The target is a DUF4920 domain-containing protein from Taibaiella.

Target sequence: MMKKIILCSLLSASFGVVPAMAQTATAVSQAKVYGTVAPPVKPYSTHRLATIMQGQQSATLQLVGMAKEVCQKEGCWMTVGMDKRDGYDVLVKVKDHAFVLPKDITGRQVVVSGVVTQKTLSVAEQKHYLEDAGASREAIAKITEPKQVYEMEAVGVAVN

Starting binder sequence: NLQELYQAYIRAFFQVYEEIEELVEEVEGKSKKEAEELEELMDEMYDEIWEEYYELYQEEEEEQQ

Structure prediction before any mutation:
């Protein structure tokens, strides 16, 4: 009962006239698209990856989430996680360095298209990514254990 | 107009993500079951948006051929 009511309300807000007024206030910029733009696959939120990746080492998909950290050197990687949670679940690398990510997109919603695989980051790797992101010594010092993440080779990224 | 269609598709996904993720955050500490139900709703809405996008994408490709 409650699910159907919420679903109808959200669908109306997504496609109705009222969102146009809200979009005018927040839609000053359109999504910037890097790389390939017309994906043939269904998108998933970051919280679904554990379920989707059960029993397989890789999957081709689109991922929706928030950019947490971005490489400040050349913009060739970012981390992606859920908006209201600390940390990240996905390390996104630009496939073949085909494009460069903006360095100032931390906190922006993104859609990433590509191939995801499972990966364990060592303590050293995690610290290296944090150094490239410009993290504080205190944040880097907190890394004391390996971290299970998903690694995604991106062929396309849309930034809200 | 495939680019315009893609932009509309992306905005629809961002809208659903923003609205439902706030709800998930509010209930997660109190009820794991309700959080999972909201996440399933989000996936269902993504499926519907994707199906509409794919149909329109195929129509637009046919017109450009």
């Amino acid at each position: 009962m409650m699910k159907k009511i919420i679903l109808c309300s959200l669908l109306s807000a997504s496609f109705g006239v009222v969102p146009a007024m809200a979009q005018t206030a927040t839609a000053v910029s359109q999504a910037k698209v890097y790389g390939t733009v017309a994906p043939p696959v269904k998108p998933y939120s970051t919280h679904r990856l554990a379920t989707i990746m059960q029993g397989q080492q890789s999957a081709t998909l689109q991922l929706v989430g928030m950019a947490k950290e971005v490489c400040q050197k050349e913009g060739c990687w970012m981390t992606v996680g859920m908006d209201k949670r600390d940390g990240y679940d996905v390390l996104v690398k630009v496939k073949d360095h085909a494009f460069v990510l903006p360095k100032d997109i931390t906190g922006r919603q993104v859609v990433v298209s590509g191939v995801v695989t499972q990966k364990t980051l060592s303590v050293a790797e995690q610290k290296h990514y944090l150094e490239d992101a410009g993290a504080s010594r205190e944040a880097i010092a907190k890394i004391t254990e390996p971290k299970q993440v998903y690694e995604m080779e991106a062929v396309g990224v849309a930034v809200n | 107009n495939l680019q315009e269609l893609y932009q509309a598709y992306i905005r629809a996904f961002f809208q659903v993500y923003e609205e439902i993720e706030e709800l998930v955050e509010e209930v997660e500490g109190k009820s794991k079951k309700e959080a999972e139900e909201l996440e399933e709703l989000m996936d269902e809405m993504y499926d519907e948006i994707w199906e509409e996008y794919y149909e329109l994408y195929q129509e637009e490709e046919e017109e450009q051929q």

All structures and binding effects described here, however plausible, are computed rather than measured.

## Trial 1

Phe13Tyr alters the first helix of the starting minibinder, which cannot be placed reliably on the target. With this swap, predicted binding comes out stronger, and the variant becomes the working design. Tyr13 rests against target Pro43 and Val64. These nonpolar residues suit a ring, but do not explain why the added hydroxyl helps.

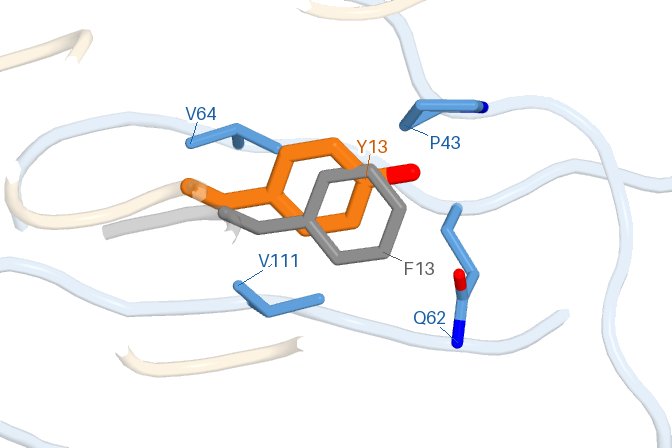
Phe13Tyr beside target Pro43 and Val64, with the old side chain gray, the new one orange and target residues blue. Each close-up shows one of several predicted models, with close polar atoms joined by dashes; the text goes by what most predictions agree on, which may be fewer bonds.

## Trial 2

Tyr57Trp enlarges a second-helix ring that lies against target Pro39 and Pro40. The variant is predicted to bind as effectively as the working design and is not kept. Tryptophan meets the same prolines, so its extra surface apparently adds little here.

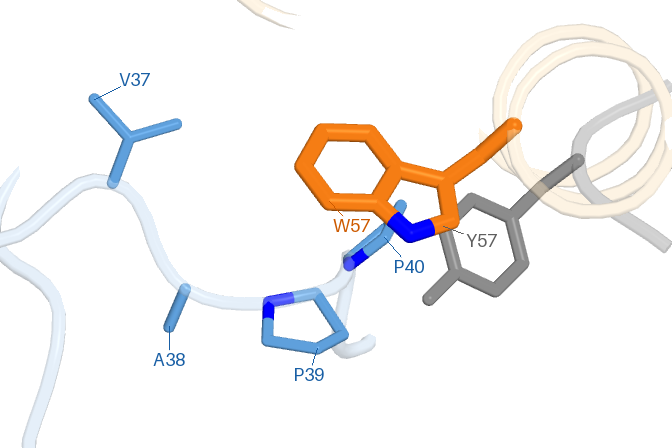
Tyr57Trp near target Pro39 and Pro40.

## Trial 3

Arg11Glu reverses a first-helix charge where arginine hydrogen-bonds to the backbone of target Ser29. The binder may well hold the target just as before, by prediction, and Arg11 stays. Glu11 touches target Val28 instead as the binder repositions, suggesting that neither the positive charge nor that bond is essential.

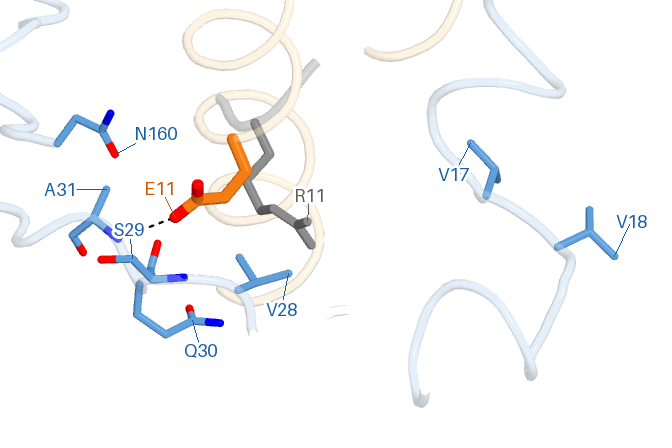
Arg11Glu near target Val28 and Ser29.

## Trial 4

Gln7Leu replaces a first-helix glutamine that touches target Gln30 and Ala31 and hydrogen-bonds to the latter's backbone. Predicted binding comes out weaker than for the working design, which stands. The variant has no dependable placement, perhaps because leucine cannot supply that hydrogen bond.

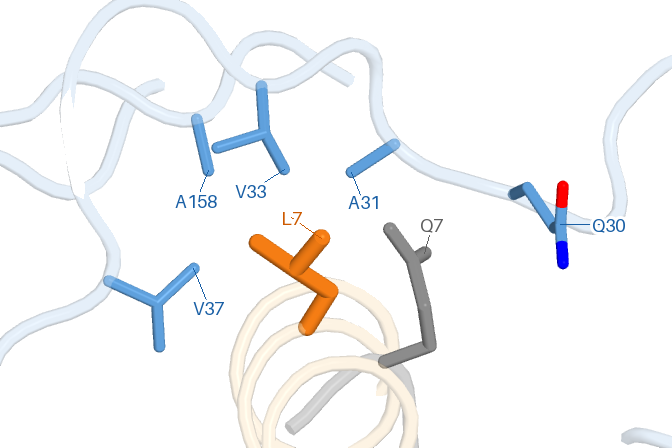
Gln7Leu overlaid on the earlier complex, near target Gln30 and Ala31.

## Trial 5

Tyr9Met removes a first-helix ring that only grazes target Val41, Pro43 and Gln62. The variant is computed to be about as effective as the working design and is set aside. Met9 finds no lasting partner, and the binder resettles, trading contacts elsewhere. The ring probably contributes little at this stage.

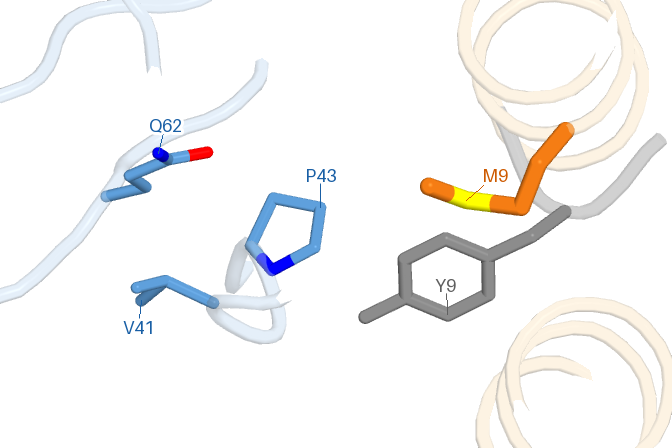
Tyr9Met near target Val41, Pro43 and Gln62.

## Trial 6

Phe14Met/Glu25Lys/Trp50Tyr spans both helices. Binder Phe14 covers target Gln109, Val110, Val111, Val159 and Asn160, while Glu25 forms a salt bridge with target Lys84. Binder Trp50 lies along target Val41, Lys42 and Pro43, hydrogen-bonding to the Val41 backbone.

The binder is expected to hold the target more avidly, and all three swaps enter the working design. Met14 covers much the same patch, and its backbone hydrogen-bonds to target Gln109. Tyr50 loses the hydrogen bond but reaches target Pro40, and Lys25 still touches target Lys84, now as a like charge. Binder Glu21 gains a salt bridge with target Arg85. Better fit may outweigh the lost bonds, but no swap can be credited individually.

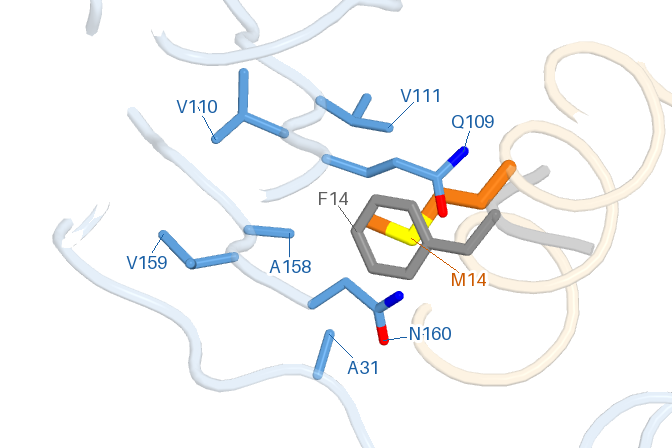
Phe14Met near target Gln109, Val110, Val111 and Ala158.

## Trial 7

Tyr6Leu replaces a first-helix ring that spans target Val33 and Val37. Predicted binding comes out far weaker than for the working design, so Tyr6 stays. Leu6 reaches only Val37, and the binder moves, losing hydrogen bonds to target Ser29 and Gln109. Leucine seems too small to bridge both valines.

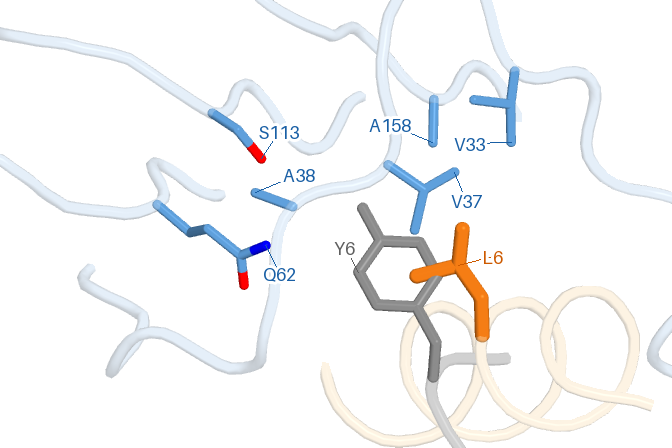
Tyr6Leu near target Val33 and Val37.

## Trial 8

Arg11Asn shortens the binder side chain that now touches target Val28 and bonds to the Ser29 backbone. The variant is a weaker binder in the prediction and is dropped. Asn11 touches only target Ser29, and binder Gln7 and Ile10 each lose a contact. Since glutamate reaches Val28 and is tolerated in trial 3, length may matter more than charge.

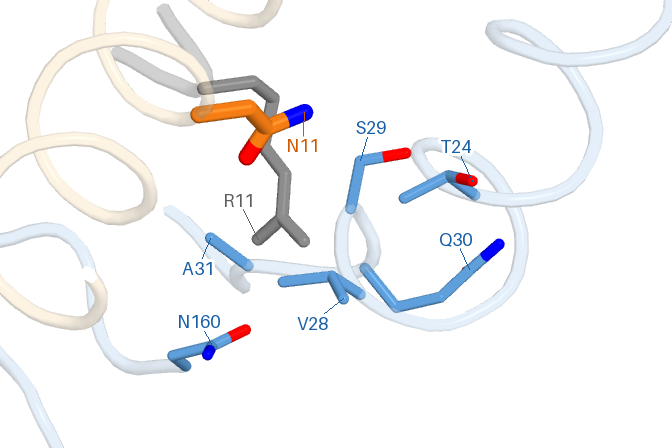
Arg11Asn near target Val28 and Ser29.

## Trial 9

Gln7His/Tyr46Met/Tyr50Gln changes the binder's link to the target Ala31 backbone and two second-helix rings. Tyr46 contacts target Pro43, Tyr44 and Val64 and hydrogen-bonds to Ser45, while Tyr50 follows target Pro40 through Pro43. The binder is expected to hold the target far less avidly, and the working design stands. No reliable complex emerges. Losing both rings is a plausible cause, though the three effects cannot be separated.

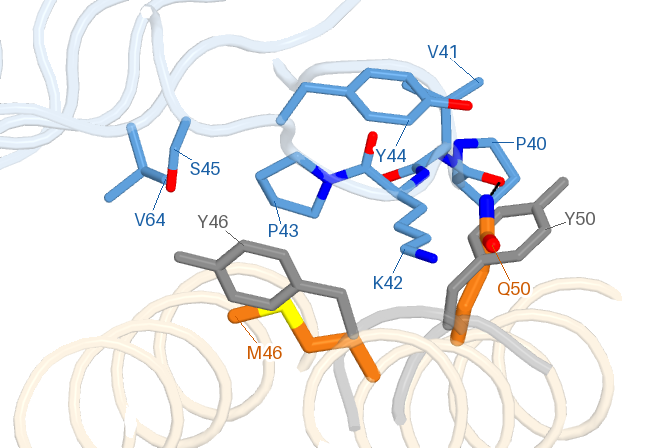
Tyr46Met and Tyr50Gln along target Pro40 through Ser45.

## Trial 10

Glu19Ala trims a first-helix residue with no regular partner on the target. Computed binding comes out about equal to that of the working design, which is unchanged. Ala19 also stays clear of the target, consistent with a position outside the interface.

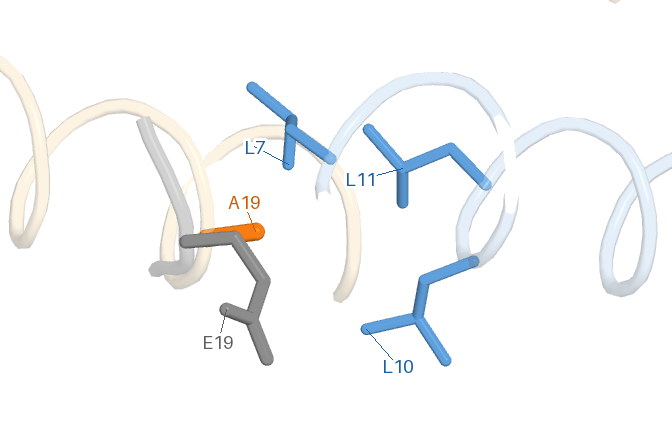
Glu19Ala with target Leu7, Leu10 and Leu11.

## Trial 11

Tyr17His alters a first-helix ring that touches target Val64, Gly65 and Met82 and hydrogen-bonds to the Asp83 backbone. The variant is predicted to be a stronger binder and becomes the working design. His17 keeps the contacts with target Val64 and Met82 and hydrogen-bonds to both Ser45 and Asp83. A compact ring with two polar nitrogens probably suits this partly polar site.

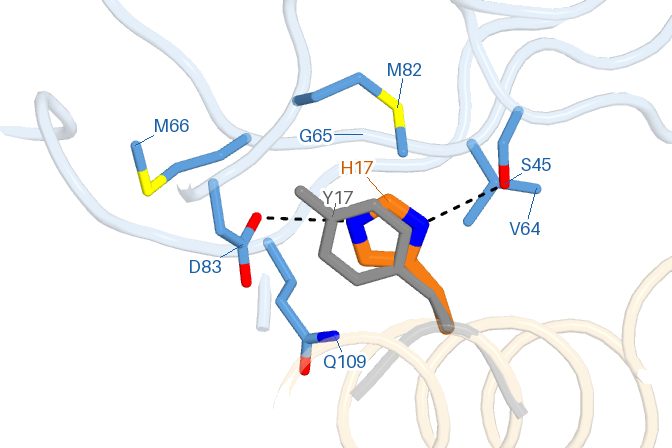
Tyr17His among target Ser45, Val64, Met82 and Asp83.

## Trial 12

Ala12Glu/Glu39Lys/Tyr50Ser changes three binder residues. Ala12 has no consistent target contact, second-helix Glu39 hydrogen-bonds to target His47 and pairs with Arg85, and Tyr50 covers target Pro40 through Pro43. The binder is predicted to hold the target far less avidly, and none of the swaps is kept. Its position becomes uncertain. A positive charge facing target Arg85, the missing ring, or both could be responsible.

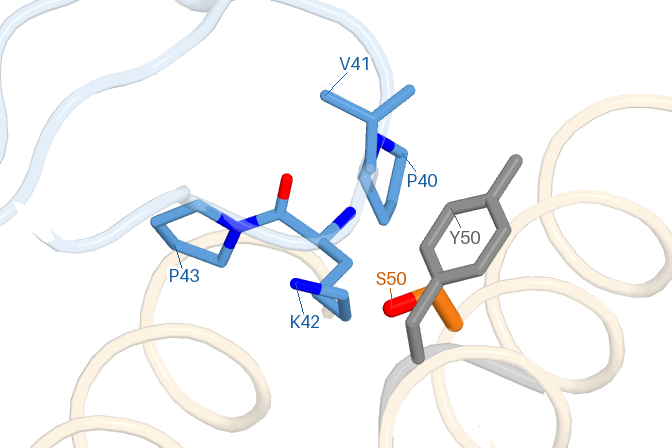
Tyr50Ser beside target Pro40 through Pro43.

## Trial 13

Leu56Val shortens a second-helix residue that does not consistently meet the target. Modelled binding comes out about level with the working design, and Leu56 stays. Val56 likewise finds no partner, and the contacts gained and lost elsewhere appear to balance.

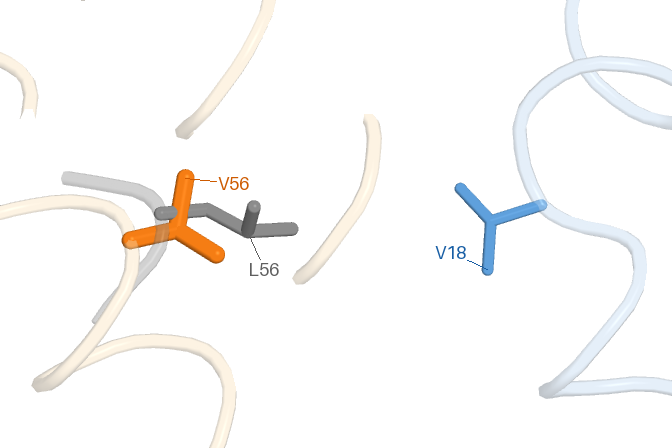
Leu56Val with target Val18.

## Trial 14

Tyr6His/Gln7Asn/Asp43Phe alters the binder's contacts with target Val33 and Val37, its bond to the target Ala31 backbone, and a second-helix salt bridge with target Arg48. The variant is computed to be a far weaker binder than the working design and is discarded. It cannot be placed with confidence. A smaller ring, a shorter amide and a lost charge could each contribute.

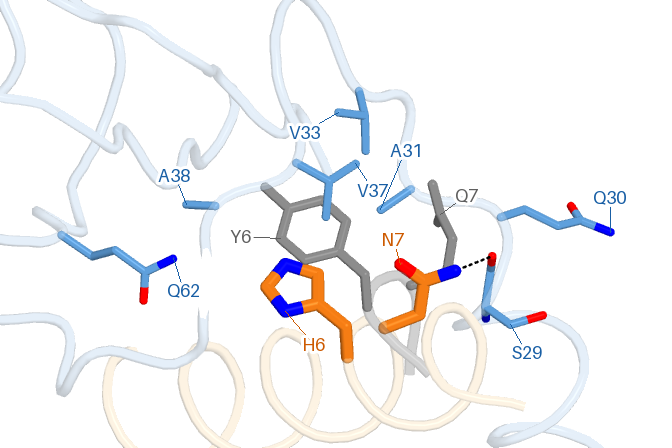
Tyr6His and Gln7Asn near target Ala31, Val33 and Val37.

## Trial 15

Tyr46Leu removes the binder ring that contacts target Pro43, Tyr44 and Val64 and hydrogen-bonds to Ser45. The binder is expected to hold the target far less avidly, so Tyr46 stays. This swap alone leaves no well-defined complex. The site probably needs tyrosine's broad face, its hydroxyl, or both.

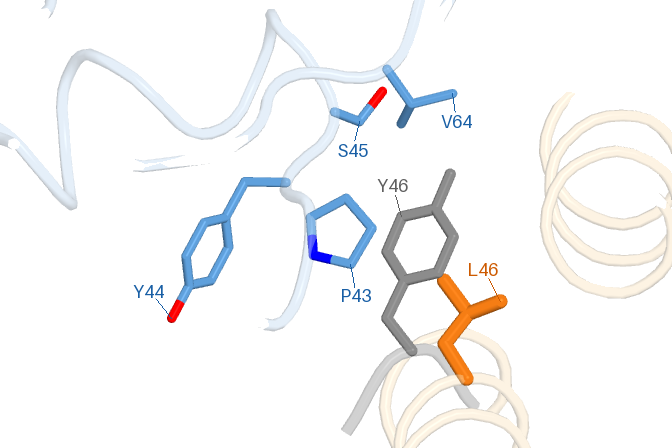
Tyr46Leu near target Pro43, Tyr44, Ser45 and Val64.

## Trial 16

Glu18Arg reverses the charge of a first-helix residue that just brushes target Gln109. Predicted binding comes out stronger, and Arg18 joins the working design. It lies more fully against target Gln109, although binder Glu21 and Leu41 each lose a contact. Longer reach may help, as may removing a negative charge near target Asp83.

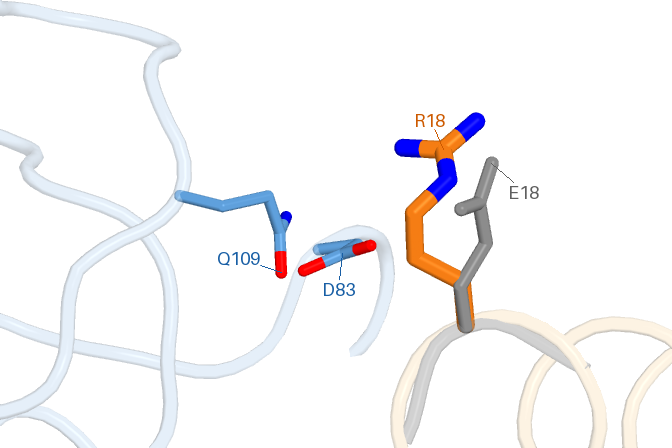
Glu18Arg near target Asp83 and Gln109, with the old binder overlaid on the new complex.

## Trial 17

Asp47Glu lengthens a second-helix acid in marginal contact with target Lys42. The variant is predicted to be as effective as the working design and is not adopted. Glu47 still only skims the lysine, so the added length seems to offer nothing.

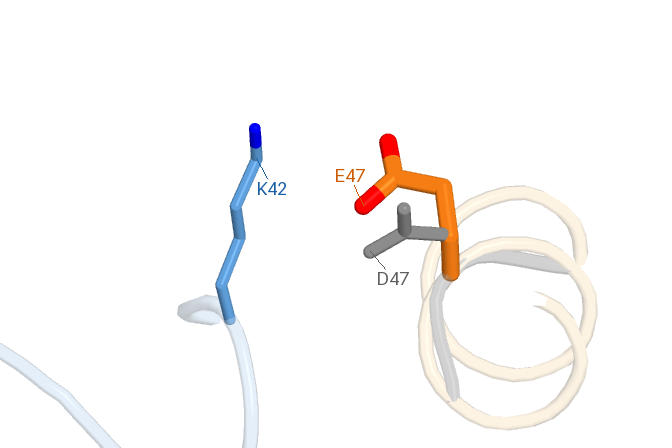
Asp47Glu near target Lys42, with the old binder overlaid on the new complex.

## Trial 18

Asp43Glu/Tyr57Trp enlarges two second-helix residues: Asp43 forms a salt bridge with target Arg48, and Tyr57 rests on target Pro39 and Pro40. The binder is predicted to hold the target more avidly, and both swaps enter the working design.

Glu43 keeps the salt bridge, while Trp57 extends across target Val37 through Pro40. The binder adjusts its position, and Met14 and Arg18 gain hydrogen bonds to target Gln109. Tyr57Trp alone is neutral in trial 2, so the gain may depend on Glu43 or on swaps adopted since.

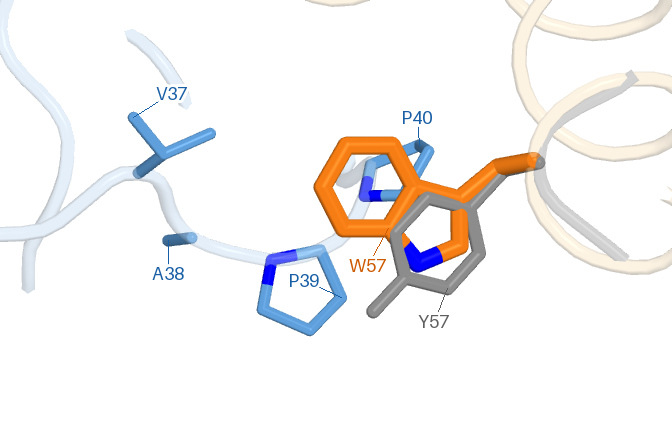
Tyr57Trp along target Val37 through Pro40, with the old binder overlaid on the new complex.

## Trial 19

Glu34Ala/Tyr46Leu/Tyr54Lys alters the second helix. Glu34 has no persistent target partner, Tyr46 bonds to target Ser45 and covers its nonpolar neighbors, and Tyr54 touches target Pro40. Computed binding comes out far weaker, and the working design stands.

Ala34 and Leu46 make no lasting contact, Lys54 still meets target Pro40, and the displaced binder loses the bond from His17 to target Asp83. Given trial 15, Tyr46Leu may be enough to explain the decline.

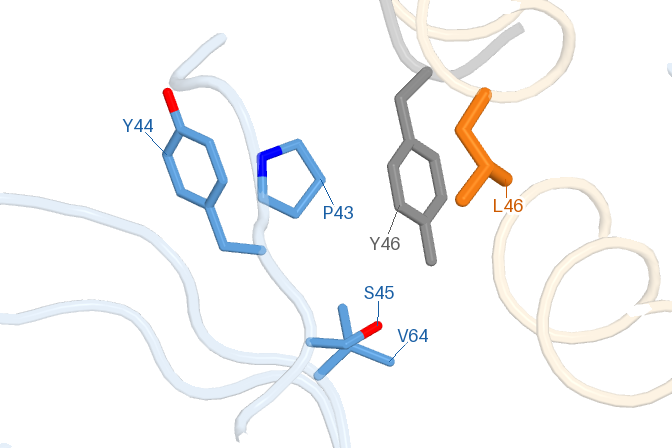
Tyr46Leu beside target Pro43, Tyr44, Ser45 and Val64.

## Final design

The best design comes from trial 18 and carries Phe13Tyr/Phe14Met/Tyr17His/Glu18Arg/Glu25Lys/Asp43Glu/Trp50Tyr/Tyr57Trp. It is predicted to bind far better than the starting design, with a confidently modelled interface.

Final sequence: NLQELYQAYIRAYMQVHREIEELVKEVEGKSKKEAEELEELMEEMYDEIYEEYYELWQEEEEEQQ

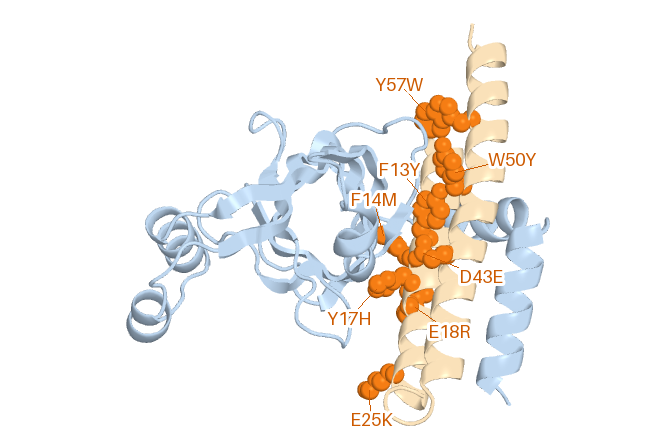
The final complex, with the target pale blue, the binder pale orange and side chains that differ from the start as orange spheres.

## What the predictions favor

The predictions favor aromatic side chains against the target's valines and prolines. The clearest cases are binder Tyr6, across target Val33 and Val37, and Tyr46, beside target Pro43, Ser45 and Val64. Binder Tyr13 is preferred to phenylalanine at target Pro43. Support for Tyr50 and Trp57 along target Val37 through Pro43, and for Met14 at target Val111, comes only from combined swaps.

Polar positions appear to need the right reach. The predictions favor binder Gln7 for the target Ala31 backbone, His17 between target Ser45 and Asp83, Arg18 at target Gln109, and a long side chain at binder position 11. Acids at binder positions 21, 39 and 43 complement target Arg85 and Arg48, though none is changed in isolation.

The swaps to avoid are leucine at binder positions 6, 7 and 46 and asparagine at 11. Removing the ring at 50 or the acids at 39 and 43 also looks risky, while the swaps tried at 9, 19, 47 and 56 make little predicted difference.